# Fitting a minibinder to a greasy patch with an acidic rim

A hydrophobic patch bordered by acidic residues poses an awkward chemical problem: a binder has to cover the nonpolar surface without stripping water from carboxylates and leaving them unpaired. The target here, an uncharacterized 14.6 kDa protein encoded in the sodA1 3' region of Leptolyngbya boryana, offered such a site across its helices and neighboring loops.

Target sequence: MQTLAQMDILVVDDDPDTRDLLRFMLEDEGAIVTVAPNAKEALSLLERELPKLLVSDVAMPEMDGFELIGRVRELPKGETLPAIALTAYAREEDRQAALRSGFNDYLTKPVDPLELIRLVQQYCLAFPPDA

Starting minibinder, 80 residues: EVTIRIEFTGDDPEQLRQAVEWILVIAEYLGLEVKVTVKGDEVKITIEGLSPRIAKAIRVWVFIIARYLGLKVEVKITED

Modelled complex:
Amino acid sequence: MQTLAQMDILVVDDDPDTRDLLRFMLEDEGAIVTVAPNAKEALSLLERELPKLLVSDVAMPEMDGFELIGRVRELPKGETLPAIALTAYAREEDRQAALRSGFNDYLTKPVDPLELIRLVQQYCLAFPPDA
Amino acid sequence: EVTIRIEFTGDDPEQLRQAVEWILVIAEYLGLEVKVTVKGDEVKITIEGLSPRIAKAIRVWVFIIARYLGLKVEVKITED
């Protein structure tokens, strides 16, 4: 089933195997997935063209996901870009930190594939592509 | 096609059970049949009929699960 057909999604994670897994899951649902290995490359891509959805790891070396989303929110049209954080902890303080930094929602690691697809669908279907 | 064989080892039965449940979630999502064998502090999971690409993805997921749950894991991928 292709529930994410035509959805451009940017995935940011410094672990190449995790990037491959997330890309596989989302592309299996029909999404067009771009990957970035770090926040700097992600920001470069975002400055050129915003995706429909950003999915970003928080714990990354050098520039973490909190700094990344802060810069994204300063971009033209970046204030409204749906963004999901990937975090190692599901405690309330971790949720609040992600939301205060500018993410719209979060997923706890290890990422449950069904929860990933469900949450991504929620945000992508609320703002369907050029329809 | 390939077969992936996964062996989790650990001293906490609840963590072993959680690992199995997460593997079953992925298998159901992908429409795969899974065989599970439990023996003491070991759990063995076999999934047959995989493409090499899917088997690689499952291997990554399995190592992530093991790290999160504090389990030891071994993974073997063999051609059918």

All structures and binding changes were computed, and none was confirmed by measurement. Each trial made one substitution in the baseline, the best design up to that point.

## 1. Val60→Asn

Val60 sat in the binder's second helix, with unknown contacts because the starting design could not be placed reliably on the target. Predicted affinity for the Val60→Asn variant went down. Its placement was also uncertain, leaving no contacts to explain the result.

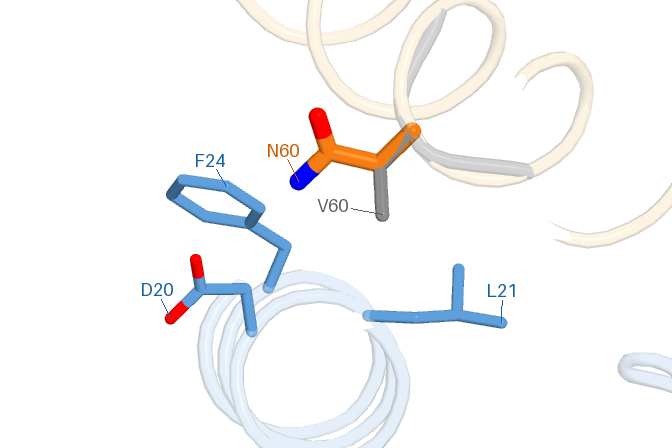
Val60→Asn, with the old binder laid onto the new pose, the old side chain gray, the new one orange, and target residues Asp20, Leu21 and Phe24 blue. Throughout, dashed lines are the polar contacts of just the one model drawn; the text counts only contacts that most of the models share.

## 2. Val60→Gly

Val60→Gly removed the same side chain altogether. It left predicted binding about unchanged, so valine stayed. The complex could now be modelled with confidence, but Gly60 only grazed the target's Asp17.

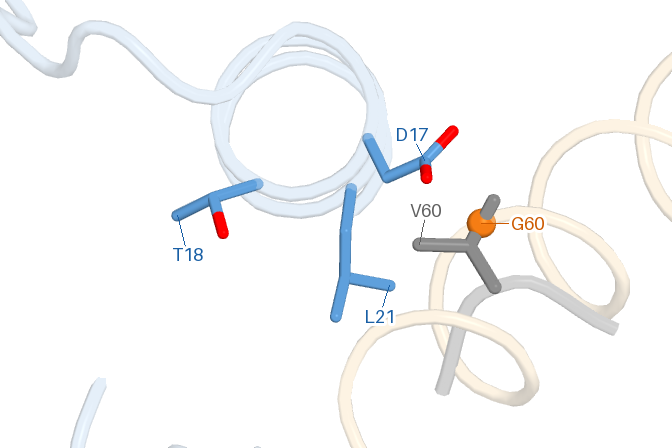
Val60→Gly beside target residues Asp17, Thr18 and Leu21.

## 3. Val60→Ala

Val60→Ala trimmed the branched side chain to a methyl group. Predicted engagement of the target intensified greatly, and this variant became the baseline.

Ala60 nestled against the target's Asp17, Asp20 and Leu21. The helices probably approached too closely here to accommodate valine or asparagine. Glycine would fit, but it offers little packing surface and supports a helix less well than alanine.

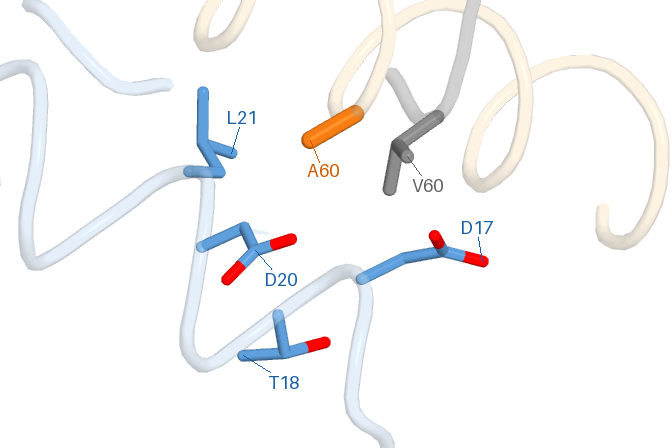
Val60→Ala beside target residues Asp17, Thr18, Asp20 and Leu21.

## 4. Ile64→Thr

One turn along the binder's second helix, Ile64 rested against the target's Asp17, Thr18 and Leu21. With Ile64→Thr, predicted binding weakened sharply.

Thr64 merely brushed those residues and the target's Asp15 and Pro110. Other contacts shifted too, with binder Trp61 losing target Pro110. The smaller, more polar threonine likely left this part of the interface underfilled.

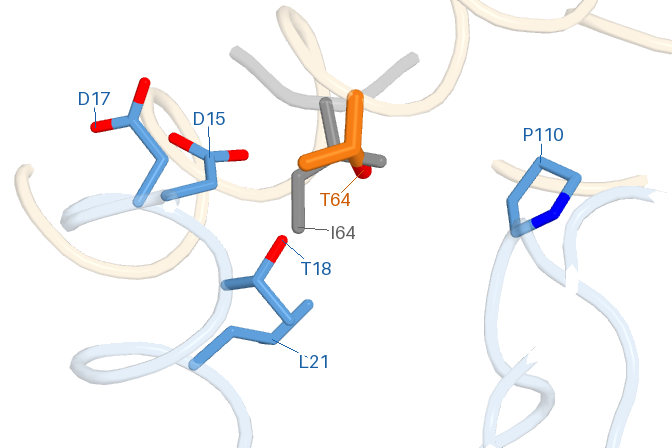
Ile64→Thr among target residues Asp15, Asp17, Thr18, Leu21 and Pro110.

## 5. Arg67→Ile

Farther along that helix, Arg67 formed salt bridges with the target's Asp15 and Asp17. Predicted affinity for the Arg67→Ile variant fell steeply. The binder no longer had a dependable placement. Isoleucine cannot pair with carboxylates, so the substitution probably removed an electrostatic anchor.

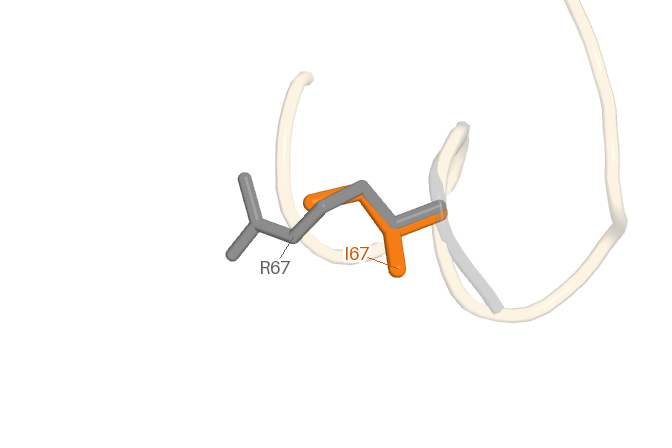
Arg67→Ile, with the old binder laid onto the new pose and no target residue near enough to be drawn.

## 6. Val25→Lys

In the binder's first helix, Val25 made only glancing contact with the target's Leu114. Val25→Lys probably weakened predicted binding and was not kept.

Lys25 lay against the target's Asp112 and formed a salt bridge with it, while binder Arg53 gained one with target Asp28. However, binder Trp61 lost contact with target Pro113, which may have offset the new charge pairs.

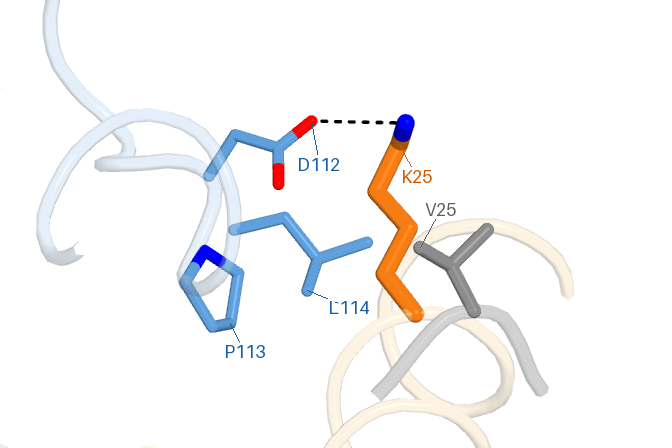
Val25→Lys beside target residues Asp112, Pro113 and Leu114.

## 7. Trp22→Ile

Trp22, also in the binder's first helix, leaned on Pro110 in a target loop. Modelled engagement by the Trp22→Ile variant waned dramatically, and no reliable binding arrangement emerged. Aromatic faces pack well against proline rings, and isoleucine presumably lacked the reach and flat surface to do the same.

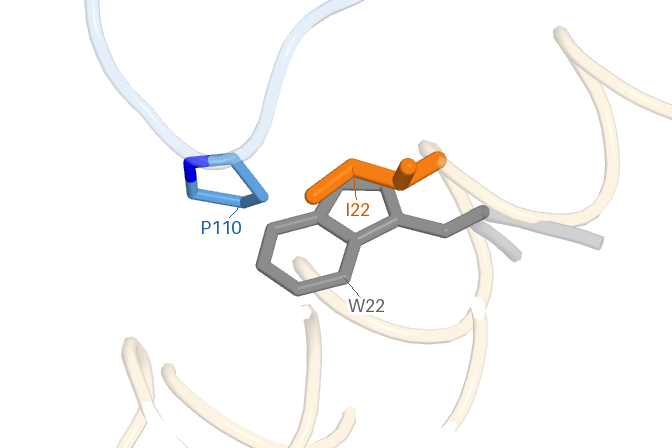
Trp22→Ile beside target residue Pro110.

## 8. Val25→Trp

Val25→Trp put a large aromatic ring where the binder's valine had skimmed target Leu114. Predicted binding held roughly steady, and the baseline stayed.

Trp25 covered the target's Asp112 and Pro113, but binder Trp61 lost target Val111 and Pro113. The new ring may simply have traded one area of packing for another.

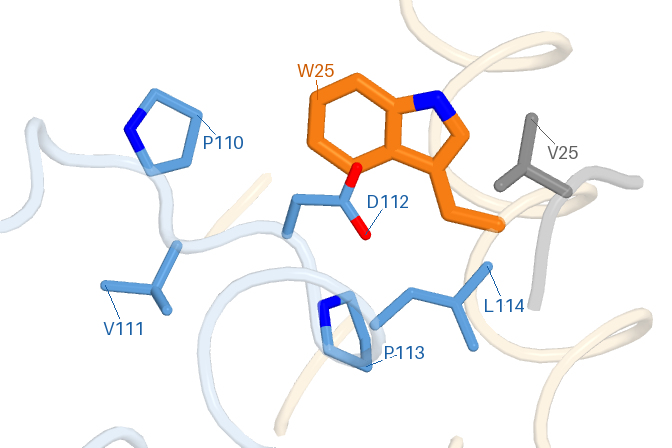
Val25→Trp alongside the target stretch from Pro110 to Leu114.

## 9. Val25→Arg

Val25→Arg replaced the same valine, at the edge of target Leu114, with a long, positively charged side chain. Predicted affinity went up, and Arg25 joined Ala60 in the baseline.

Arg25 formed a salt bridge with the target's Asp112. Lysine had done so too, so charge alone could not explain the gain. Unlike lysine and tryptophan, arginine left the contacts of binder Trp61 intact, and its flat guanidinium group may also have met the carboxylate at a better angle.

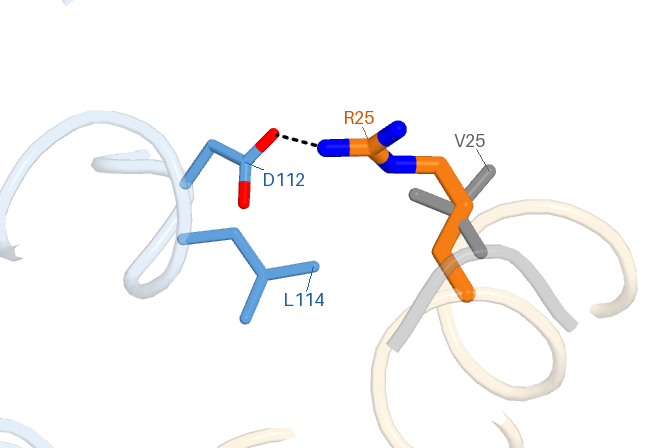
Val25→Arg beside target residues Asp112 and Leu114.

## 10. Ile26→Leu

The next binder residue, Ile26, sat against the target's Met25. Ile26→Leu left predicted binding essentially unchanged and was not carried forward.

Leu26 kept the Met25 contact. Elsewhere, binder Arg25 gained target Leu114, while binder Trp61 lost target Pro110. These equally sized aliphatic side chains appeared to serve about equally well.

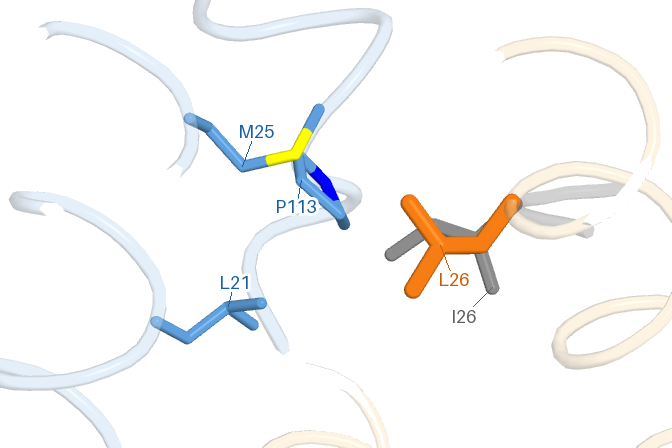
Ile26→Leu beside target residues Leu21, Met25 and Pro113.

## 11. Ile54→Gln

Early in the binder's second helix, Ile54 touched the target's Phe24. Predicted engagement by the Ile54→Gln variant intensified, making it the new baseline.

Gln54 still lay against Phe24. Binder Arg25 picked up target Leu114 but also neared the like-charged target Arg118, and binder Phe63 lost target Asp17. These contacts did not clearly explain the gain. Glutamine may have suited a partly exposed position, offering methylene groups to the ring and an amide to water.

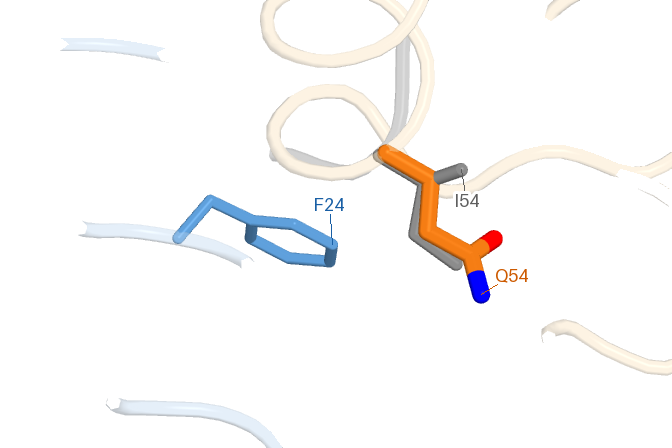
Ile54→Gln beside target residue Phe24.

## 12. Ile26→Phe

Ile26→Phe enlarged the binder side chain that met the target's Met25. With this substitution, predicted binding weakened.

Phe26 reached the target's Leu21, Phe24 and Pro113 as well as Met25, so lost packing was not the explanation. Since leucine had been tolerated, the bulkier, rigid ring may have crowded a space sized for an aliphatic residue.

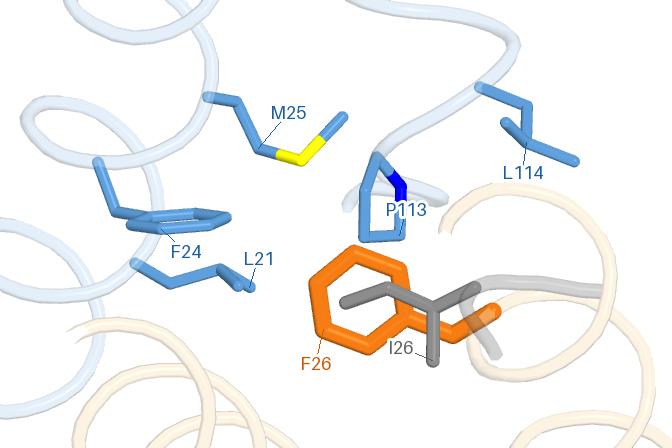
Ile26→Phe among target residues Leu21, Phe24, Met25, Pro113 and Leu114.

## 13. Trp61→Tyr

From the binder's second helix, Trp61 spanned the target's Leu21 and the stretch from Pro110 to Pro113. Predicted affinity for the Trp61→Tyr variant went down.

Tyr61 kept Leu21 and hydrogen-bonded to the backbone of target Val111, but gave up the packing along that stretch. Binder Ile26 also shifted from target Met25 to Pro113. The hydrogen bond apparently could not make up for the broad indole surface.

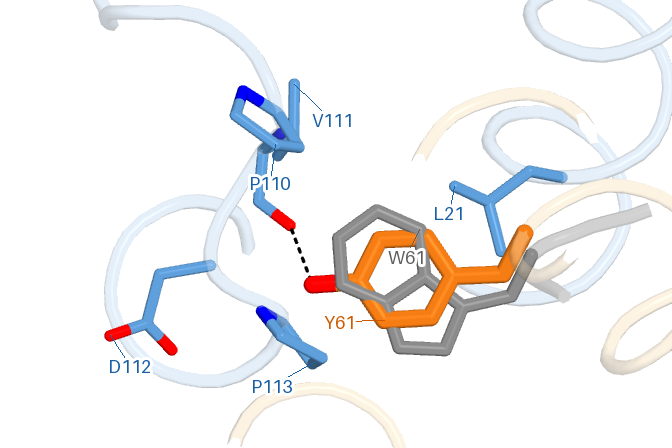
Trp61→Tyr beside target residues Leu21 and Pro110 to Pro113.

## 14. Trp61→Glu

Trp61→Glu placed an acid where the binder's indole had bridged target Leu21 and the Pro110 to Pro113 stretch. It weakened predicted binding severely.

Glu61 retained only Leu21. Like tyrosine, it lost the wider packing, but it also brought negative charge to a largely nonpolar spot near target Asp112, which plausibly accounted for the larger drop.

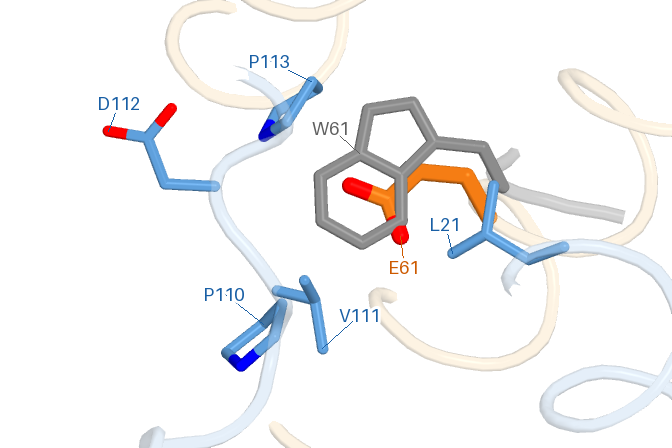
Trp61→Glu beside target residues Leu21 and Pro110 to Pro113.

## The best-ranked design

The best design combined Val60→Ala, Val25→Arg and Ile54→Gln. Its predicted binding was far better than that of the start, and its interface was modelled with confidence.

Final sequence: EVTIRIEFTGDDPEQLRQAVEWILRIAEYLGLEVKVTVKGDEVKITIEGLSPRQAKAIRAWVFIIARYLGLKVEVKITED

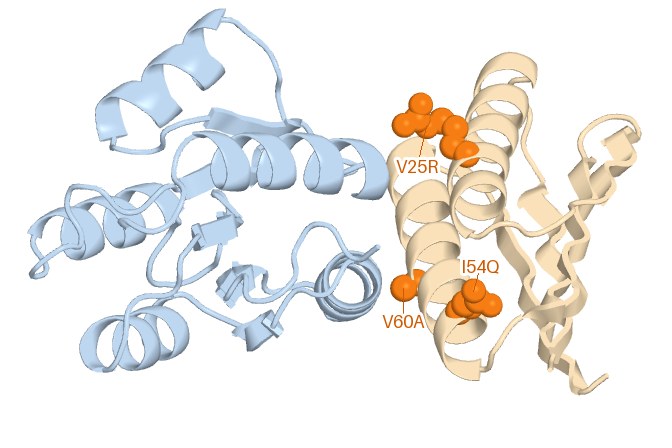
The whole final complex, with the target pale blue, the binder pale orange, and side chains that differ from the start as orange spheres.

## What this target wants from a binder

The predictions favored a closely fitted nonpolar center. That meant tryptophan at binder positions 22 and 61, against the target segment around Pro110, with isoleucine at 64 and a small alanine at 60 facing target Asp17 and Leu21. Binder position 26 suited isoleucine or leucine against target Met25.

At the rim, they favored arginine at binder position 67 for target Asp15 and Asp17, arginine at 25 for target Asp112, and glutamine at 54 beside target Phe24. In the final model, binder Tyr29 also hydrogen-bonded to target Glu29 and binder Arg53 paired with target Glu27, though neither position was varied.

The predictions argued against shrinking either tryptophan, putting an acid at binder position 61, making 64 small and polar, removing the charge at 67, or adding bulk at 26 or 60. Extra contacts alone did not ensure better predicted binding, particularly when they came at the expense of the packing around binder Trp61.